# A Nanobody Against a Putative Sterol Carrier Protein from Clostridia

## The starting design and how it sits

The target is a putative sterol carrier protein from Clostridia, and the sequence shown may be one domain of it. The binder is a nanobody, a single antibody domain, numbered sequentially from its first residue. Every structure and every outcome described here was computed, and none was measured in a laboratory.

Target sequence: MSVKEEIYSFCEKMNTDPGHMEDKDLTFQVNLKESGPIQMVIKDAQITVYEDCPHTPELTLTISDDDYSKLLKNQLNTTVGLMTGKVKVDRVDKALRLLEVVKQYY

Starting design: QVQLVESGGGSVQAGGSLRLSCAASGSTAPTYDMAWFRQAPGKGREGVAVILNKPYYSDAVKGRFTISQDNAKNTLYLQMNSLKPEDTAMYYCAAFSLDKSGNYQNYWITKIYWGQGTQVTVSS

The predicted pose of the binder on its target:
């Protein structure tokens, strides 16, 4: 399963149980080192995937495909990753808020 | 709550050394883990070093920077040797708490506090 297929599957799970996304509106982009950029928009307790990245993101993450796959599976040490640059973010505060939402779906 | 005050920044020529300090104060200061971040103009804030079970460093600074801590004073240090122009940035101390309810891969930052930063400028 490709990391993009994993992203769609995870977002489908989030949309099936959307309450954790209430008041969490955020446009974020994941620059996958191997697969290229992919953008997600959380709005009105829904998450939508845009492979063409049409919006200006509020948060940009840079990460390898393998590490993002591990992140989605709760298999990545995100604290060490952030502190050592394995996961690069432009807005640490927004990244932490996003992770708080994501972890509800593990 | 915790308050963080960085010091020790300044200007130095490439190859030089600086030692940064971060004093943590407040009633809950001893309960937080601590790290150094940096931010160059026009770039995002990036992790530099952290002490958890052992020191961890970004690849950019391994072998040149050493993170250490004086638990009696709640002071975090960053010894910066062999400085390069690309090390020029505002350096921030961070104090953070972890949710350790999962396995080690689930240790998430639940709270983070920032100092005001100290400028490091490395000229060639």
């Amino acid at each position: 399963m490709s990391v993009k297929e994993e992203i769609y599957s995870f977002c489908e799970k989030m949309n099936t149980d959307p309450g954790h996304m209430e008041d969490k509106d955020l446009t974020f982009q994941v620059n996958l080192k191997e697969s290229g950029p992919i953008q997600m928009v959380i709005k009105d307790a829904q998450i939508t995937v845009y492979e063409d990245c049409p919006h200006t993101p509020e948060l940009t993450l840079t990460i390898s495909d393998d590490d993002y796959s591990k992140l989605l599976k709760n298999q990545l040490n995100t604290t060490v990753g952030l502190m050592t640059g394995k996961v690069k973010v432009d807005r640490v505060d927004k990244a932490l808020r996003l992770l708080e939402v994501v972890k509800q779906y593990y | 709550q915790v308050q963080l005050v960085e010091s020790g920044g300044g200007s130095v020529q490439a190859g030089g050394s600086l030692r940064l300090s971060c004093a943590a104060s407040g009633s809950t200061a001893p309960t937080y883990d601590m790290a150094w971040f940096r931010q160059a103009p026009g770039k995002g804030r990036e992790g530099v070093a952290v002490i958890l079970n052992k020191p961890y460093y970004s690849d950019a600074v391994k072998g040149r920077f050493t993170i250490s801590q004086d638990n009696a004073k709640n002071t975090l240090y960053l010894q910066m040797n062999s400085l390069k122009p690309e090390d020029t940035a505002m350096y921030y101390c961070a104090a953070f708490s972890l949710d350790k309810s999962g396995n080690y891969q689930n240790y998430w930052i639940t709270k983070i506090y920032w100092g005001q930063g100290t400028q490091v400028t490395v000229s060639s």

In the model, the nanobody sat on a target surface built from two helices and the loops beside them. One helix offered target residues Thr78, Thr79, Val80, Leu82, Met83 and Thr84, and the other Val92, Leu96, Leu99, Glu100 and Lys103. The loop running from Asn74 to Asn77 lined one edge.

Binder residues Phe37 and Val50 lay against target Met83, with Tyr56 over Val80 and Ser58 beside Thr84. From CDR3, Phe96 touched Met83, Leu98 touched Thr79, and Ile109 reached Thr79, Met83 and Leu96. Asn106 hydrogen-bonded to Asn74, the backbone of Tyr107 bonded to Thr79, and Trp108 lay over Leu99, Lys103 and Tyr106.

Each design below was compared with the reference, meaning the best design up to that point. The starting design was the first reference.

## CDR2 against Met83 and Thr84

The first design combined Val50Glu in CDR2 with Asp99Thr in CDR3. It was far inferior by the score, and the reference stayed as it was. Val50 had rested on target Met83, while Asp99 had only grazed Lys103. With both replaced, the model no longer settled on a reliable placement of the binder. A likely contributor is the negative charge of glutamate, which suits oily Met83 poorly, but the pair was never separated.

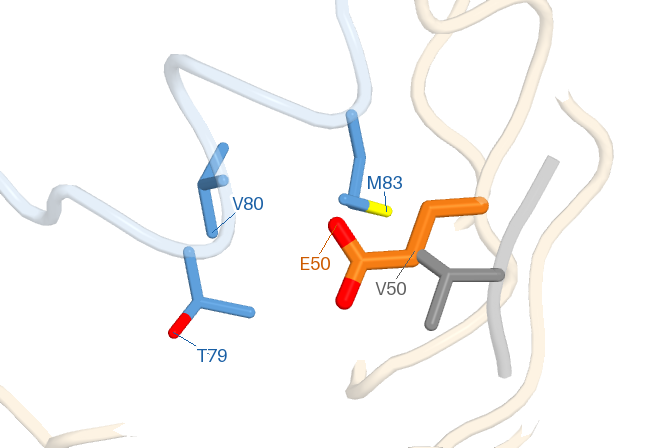
Val50Glu, with the old side chain in gray, the new one in orange and target residues Thr79, Val80 and Met83 in blue. In every panel, a dashed line is a polar contact in that particular model; the description keeps to bonds found in a majority of the models.

The next design carried one replacement, Ser58Tyr, at the CDR2 position beside target Thr84. It was predicted to bind better and became the reference. Ser58 had touched only Thr84. Tyr58 covered Thr84, Gly85 and Lys88, hydrogen-bonded to Lys88, and paired backbone to backbone with Met83, a bond that Val48 gave up. Phe96 also lost its contact with Met83. The larger aromatic side chain probably helped by covering more of the target.

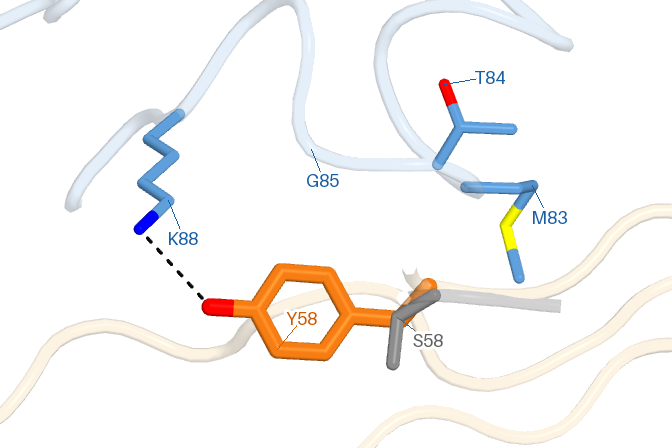
Ser58Tyr beside target residues Met83, Thr84, Gly85 and Lys88.

## CDR3 across the Asn74 loop and the second helix

Two CDR3 replacements came next, Tyr104Ser+Trp108Ala. This design was superior by the score, so both were carried forward. Tyr104 had no lasting contact with the target, and neither did Ser104. Trp108 had covered Leu99 and Lys103, whereas Ala108 touched only Lys103. Elsewhere, binder Asn106 gained a hydrogen bond to Thr78. The lost tryptophan contacts do not explain a gain, and the two replacements cannot be told apart.

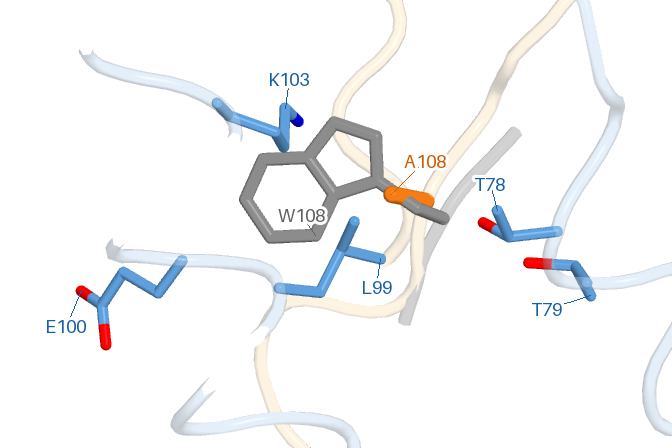
Trp108Ala near target residues Thr78, Thr79, Leu99, Glu100 and Lys103.

The following design joined Phe96Met to Gln105Val, both in CDR3. The model rated it more likely to bind than the reference, and it took over that role. Phe96 had rested on Thr79, which Met96 only grazed. Gln105 had paired backbone to backbone with target Asn77; Val105 instead lay against Gln75. Asn106 gained contact with Asn77, while Tyr58 and Ala108 lost their contacts with Lys88 and Lys103. This mixed exchange does not show why the design improved, or which replacement mattered.

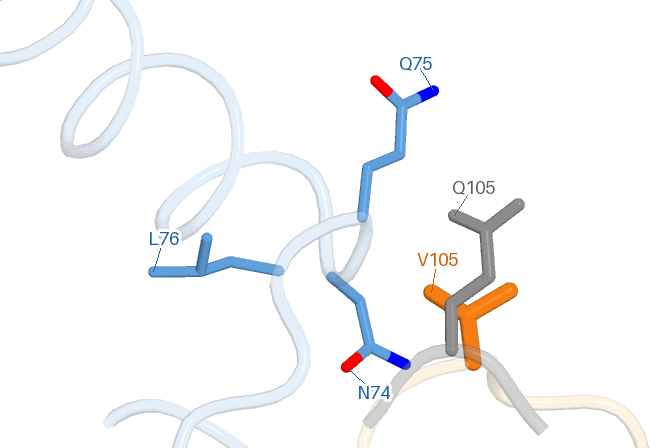
Gln105Val near target residues Asn74, Gln75 and Leu76.

Asn106Gly then stripped the side chain from a CDR3 residue at the loop edge. It was predicted to bind about as well as the reference, which was kept. Asn106 had hydrogen-bonded to Asn74 and Thr78, including the backbone of Thr78, and had rested on Leu76, Asn77 and Thr78. Gly106 kept only slight contact with Asn77 and Thr79. Meanwhile the backbones of binder Asn103 and Val105 bonded to Asn74, and the Asn103 side chain bonded to the backbone of target Lys103. These new bonds may have offset the loss.

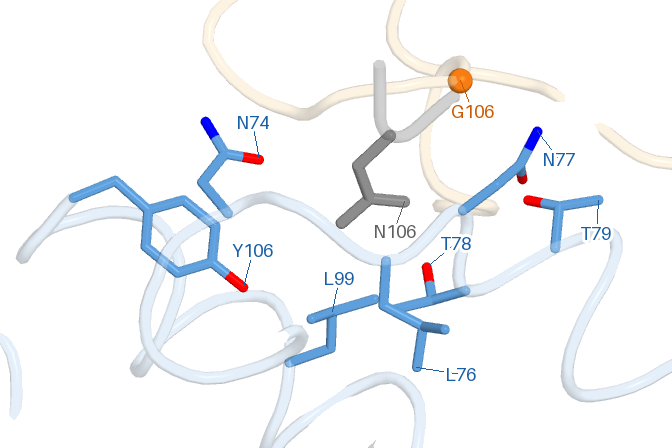
Asn106Gly near target residues Asn74, Leu76, Asn77, Thr78, Thr79, Leu99 and Tyr106.

The next design paired Tyr56Phe in CDR2 with Asn106His in CDR3. By the model it was much less likely to bind, and neither replacement was kept. Phe56 still covered Val80 and Thr84, as Tyr56 had. His106 bonded to the backbone of Asn74 and touched Asn74, Gln75, Leu76 and Asn77, but lost every contact with Thr78. Histidine's bulkier ring may have fitted this spot less well than asparagine, although this design alone could not separate the two changes.

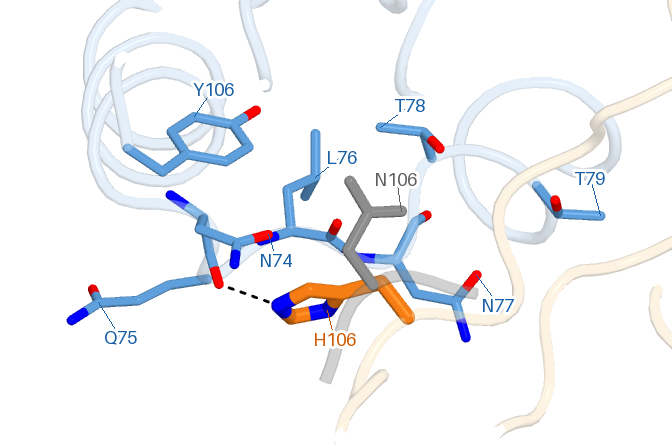
Asn106His near target residues Asn74, Gln75, Leu76, Asn77, Thr78, Thr79 and Tyr106.

Val105Trp+Ile109Met altered two more CDR3 positions. The combination was predicted to impair binding severely, leaving the reference in place. Val105 had touched Gln75; Trp105 had only a backbone hydrogen bond to Asn77. Ile109 had rested on Thr79 and Leu96, and Met109 kept Leu96 while its backbone bonded to Thr79. Nearby, Asn106 lost its bonds to Thr78 and its contact with Leu76. Tryptophan is much larger than valine and may have disturbed this edge, but Met109 could also be at fault.

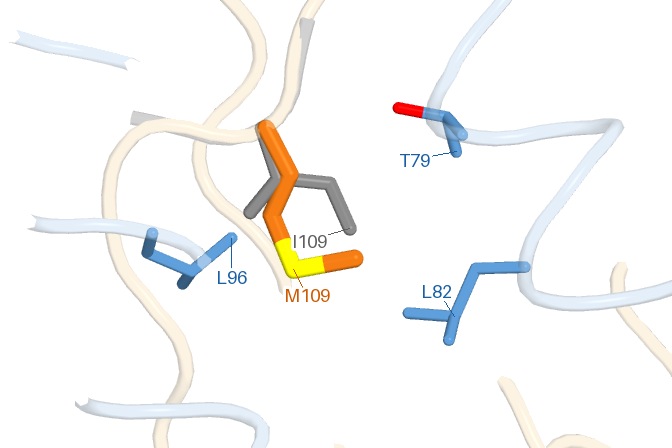
Ile109Met near target residues Thr79, Leu82 and Leu96.

## Tyr56 over Val80

In the next design, Tyr56Asp replaced a large CDR2 aromatic with a small acid. It was inferior by the score and was set aside. Tyr56 had covered Val80 and Thr84, while Asp56 touched Val80 alone. Met96 did gain contact with Thr79. A charged side chain is probably a poor partner for the oily surface of Val80.

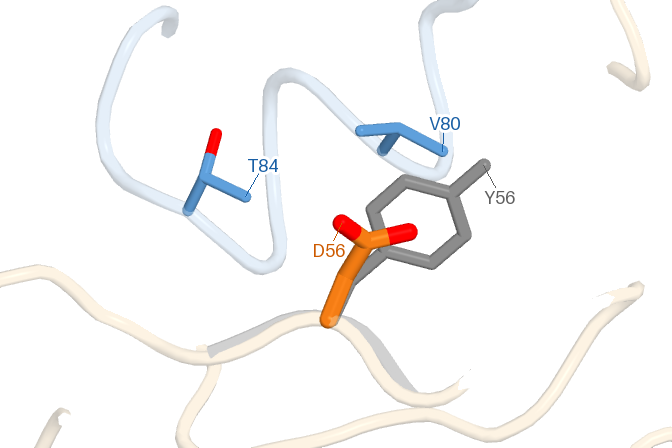
Tyr56Asp beside target residues Val80 and Thr84.

## Leu98, Tyr107 and Asn106 around Thr79

Leu98Arg+Tyr107Phe changed two CDR3 residues that met the target at Thr79. This design was far less likely to bind, by the model, and the reference was retained. Leu98 had rested on Thr79, but Arg98 found no lasting partner. Tyr107 had bonded to Thr79 through its backbone; Phe107 merely skimmed Asn77, Thr78 and Thr79. Val105 lost Gln75, and Asn106 lost some of its hold on Asn77 and Thr78. Exchanging an oily side chain for a long, charged one may explain part of the drop.

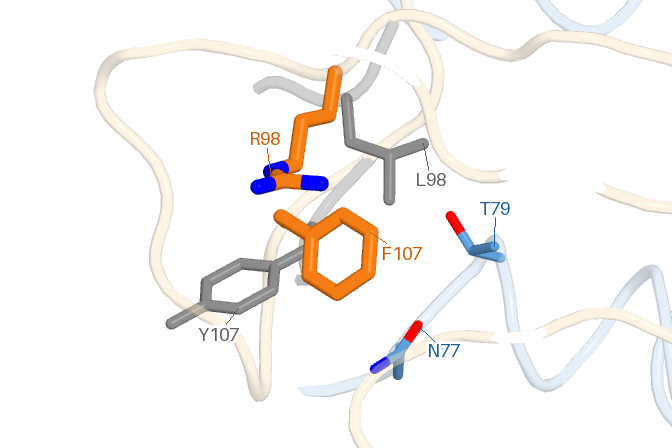
Leu98Arg and Tyr107Phe near target residues Asn77 and Thr79.

Leu52Phe in CDR2 was then combined with Asn106Val in CDR3. The result was far inferior by the score and was not carried forward. Phe52 rested more firmly on Thr79 and Val80 than Leu52 had. Val106 touched Asn74, Gln75 and Leu76 but lost all the hydrogen bonds of Asn106. Valine's side chain cannot form such bonds, and here, unlike with Gly106, no others replaced them. That may account for some of the loss, though Phe52 cannot be cleared.

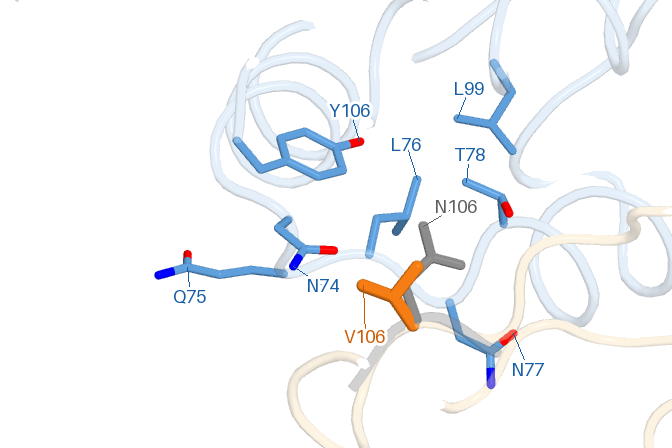
Asn106Val near target residues Asn74, Gln75, Leu76, Asn77, Thr78, Leu99 and Tyr106.

## Position 58 revisited, with CDR1 and Asp99

Asp33Asn in CDR1 was joined to Tyr58Ser, which restored the original CDR2 serine. Predicted binding was about level with the reference, which did not change. Neither Asp33 nor Asn33 had a lasting contact with the target. Ser58 kept Thr84 but lost Gly85 and the backbone pairing with Met83. Leu52 gained contact with Thr79, and Trp114 a hydrogen bond to Asp93, which may have made up the difference.

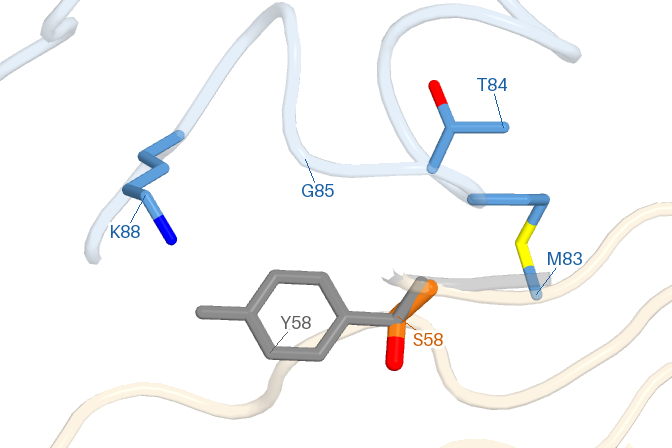
Tyr58Ser, drawn from the design with Asp33Asn, near target residues Met83, Thr84, Gly85 and Lys88.

Tyr58Ser appeared again, this time with Asp99Glu in CDR3. The model saw little to choose between this design and the reference, which stayed. Ser58 kept the backbone pairing with Met83 and the contact with Thr84, losing only Gly85. Asp99 had formed a salt bridge with target Lys103, and Glu99 did not, despite its equal charge. Binder Ser101 gained hydrogen bonds to Asn74 through both backbone and side chain, a possible compensation.

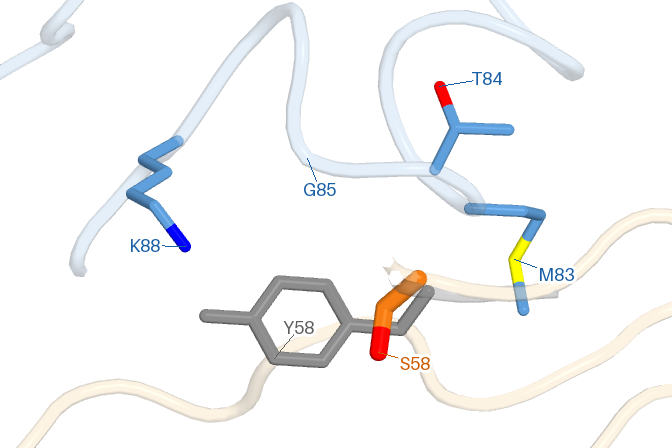
Tyr58Ser, drawn from the design with Asp99Glu, near target residues Met83, Thr84, Gly85 and Lys88.

## Tyr107 and Ile109 between the helices

Tyr107Ser+Ile109Gln placed two polar side chains in CDR3. Binding was predicted to be far worse, so the reference held. The binder shifted on the target. Ser107 lost the backbone bond to Thr79, and Gln109 lost the contacts of Ile109 with Thr79 and Leu96. Polar glutamine is probably a weak substitute for isoleucine against Leu96, but the shared change leaves the blame undivided.

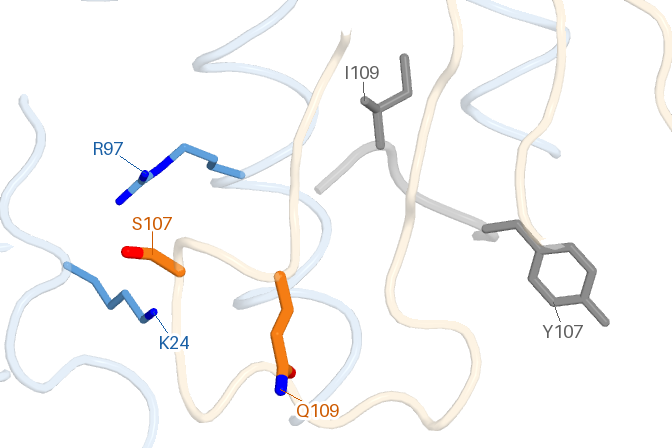
Tyr107Ser and Ile109Gln, with the old binder laid onto the new pose and target residues Lys24 and Arg97 drawn.

Tyr107Ala tested the first of those positions by itself. It was neither clearly superior nor clearly inferior by the score, and the reference was unchanged. The backbone bond to Thr79 survived. Since Tyr107 had met the target through its backbone, cutting back its side chain probably cost little.

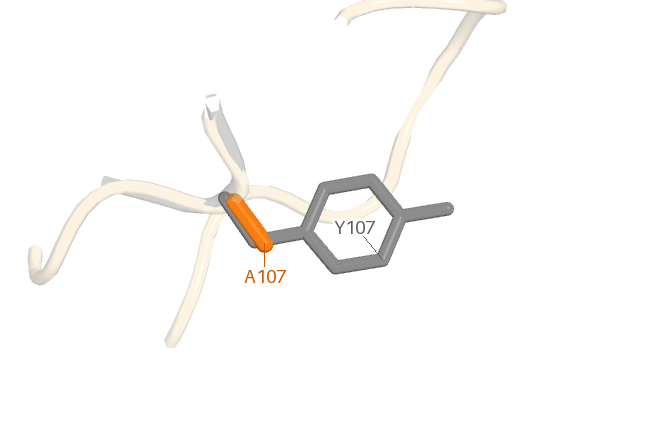
Tyr107Ala, with no target residue close enough to be drawn.

## Leu98 and Tyr56, each alone

Leu98Tyr was the only replacement in the next design. It was predicted to bind far worse and was dropped. Leu98 had rested on Thr79, and Tyr98 had no lasting contact at all. Val105 also lost Gln75, and Asn106 its bond to Asn74, while Leu52 gained Thr79. Tyrosine is larger than leucine and carries a polar hydroxyl, so it probably does not suit the space leucine filled.

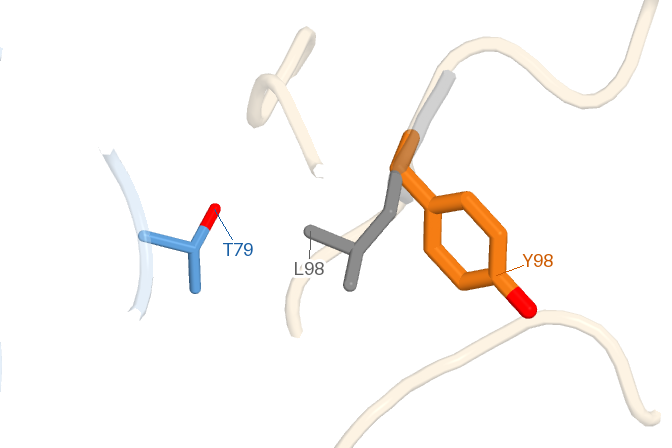
Leu98Tyr near target residue Thr79.

Tyr56Phe, seen earlier beside Asn106His, was now made alone. Predicted binding was essentially unchanged, and the reference remained. Phe56 covered Val80 and Thr84 just as Tyr56 had, and Tyr58 gained contact with Lys88. The aromatic ring seems to matter here more than the hydroxyl. The result also points to His106, or its combination with Phe56, as the source of the earlier loss.

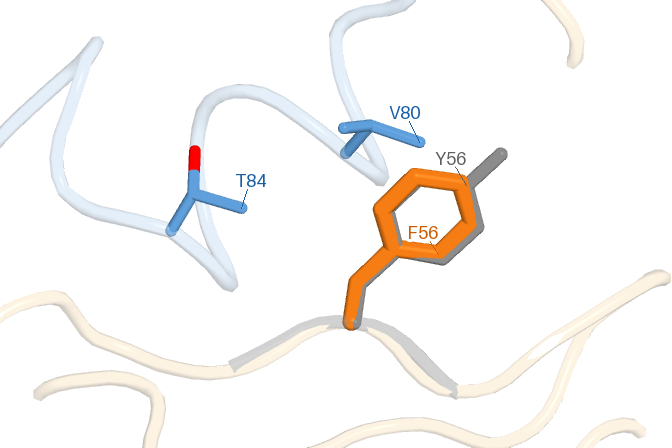
Tyr56Phe beside target residues Val80 and Thr84.

## CDR3 from Val105 to Thr110

Val105His+Ile109Tyr changed both ends of a short CDR3 stretch. The design was far inferior by the score and was rejected. His105 lost the contact with Gln75. Tyr109 moved from Thr79 and Leu96 to Glu100, and Asn106 lost part of its hold on Asn77 and Thr78. Tyrosine's greater size may have kept it from filling isoleucine's place, though His105 may share the cost.

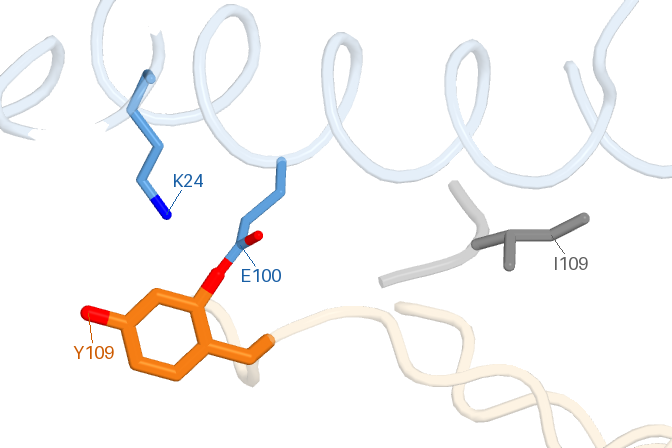
Ile109Tyr, with the old binder laid onto the new pose and target residues Lys24 and Glu100 drawn.

Asn106Thr was then paired with Thr110Tyr. This design was less likely to bind, by the model, and did not displace the reference. Thr106 touched Asn74 and Leu76 and paired backbone to backbone with Thr78, but the side-chain hydrogen bonds of Asn106 were gone. Tyr110, like Thr110, made only slight contact, and Val105 lost Gln75. The smaller threonine may reach fewer partners than asparagine, but the two changes were not separated.

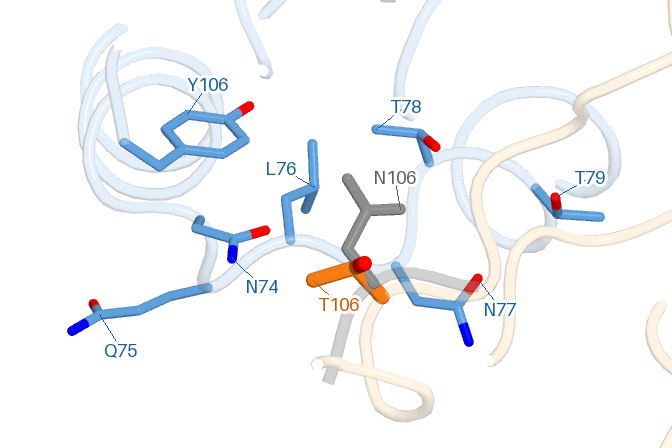
Asn106Thr near target residues Asn74, Gln75, Leu76, Asn77, Thr78, Thr79 and Tyr106.

Tyr107Arg put a long, charged side chain at position 107. It was predicted to bind about as well as the reference, which was not replaced. The backbone bond to Thr79 persisted, as it had with alanine, and Asp59 gained a backbone pairing with Thr84. The side chain at 107 probably has little direct role.

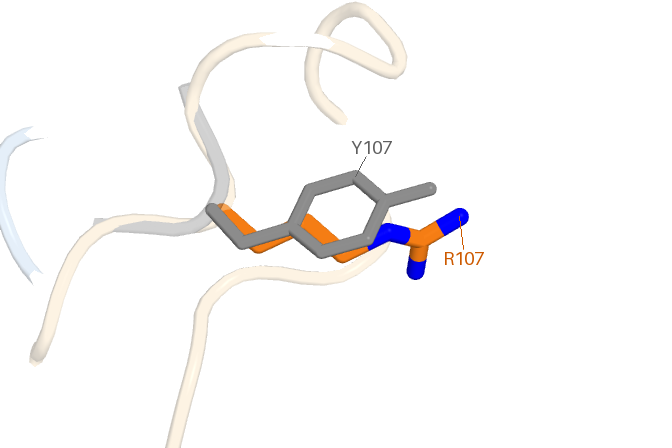
Tyr107Arg, with no target residue close enough to be drawn.

## The complete interface

The best design overall was therefore the one carrying Ser58Tyr, Phe96Met, Tyr104Ser, Gln105Val and Trp108Ala. It was predicted to bind far better than the starting design, with a confidently modelled interface. Two contacts not yet described were Ser104 hydrogen-bonding to Asn74 and Ile112 resting on Leu96.

Final design: QVQLVESGGGSVQAGGSLRLSCAASGSTAPTYDMAWFRQAPGKGREGVAVILNKPYYYDAVKGRFTISQDNAKNTLYLQMNSLKPEDTAMYYCAAMSLDKSGNSVNYAITKIYWGQGTQVTVSS

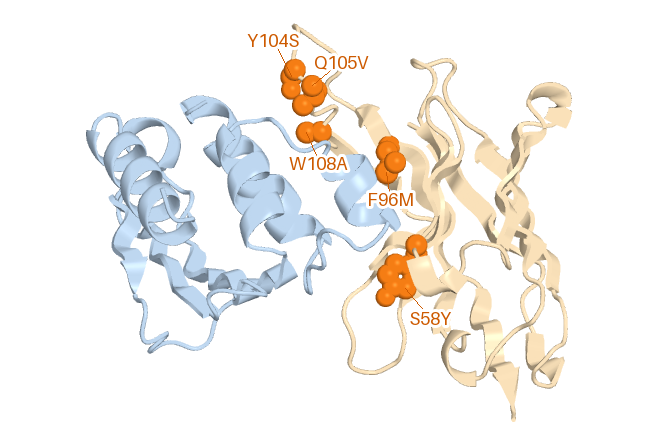
The whole final complex, with the target in pale blue, the binder in pale orange and the side chains that differ from the start as orange spheres.

## What this target wants from a binder

The predictions favor an oily core facing Thr79, Met83 and Leu96. Leucine at 98 has the clearest support: tyrosine alone was strongly disfavored, and arginine fared no better in company. Isoleucine at 109 looks similarly valuable, since methionine, glutamine and tyrosine all accompanied large losses, though always beside another change. Valine at 50 suits Met83, and an acid there is best avoided, with the same reservation.

At 56, an aromatic ring over Val80 is favored, with or without a hydroxyl, and aspartate is not. At 58, tyrosine helped when first introduced, yet later designs with serine there scored about the same, so its value may depend on its surroundings.

Along the Asn74 loop, asparagine at 106 is a sound choice and glycine is tolerated. Histidine looks unfavorable, while valine and threonine are doubtful because each came with another replacement. Valine at 105 belongs to the best design; tryptophan and histidine there are suspect, but both were tried only alongside changes at 109.

At 107, what seems to count is the backbone bond to Thr79. Alanine and arginine kept it and held level, while phenylalanine and serine lost it in designs that also changed 98 or 109. Finally, the salt bridge from Asp99 to Lys103 appears dispensable, and a large aromatic at 108 is not required. More contact did not always mean a better prediction: the favored interface depends on the right side chains at a few positions, not on bulk everywhere.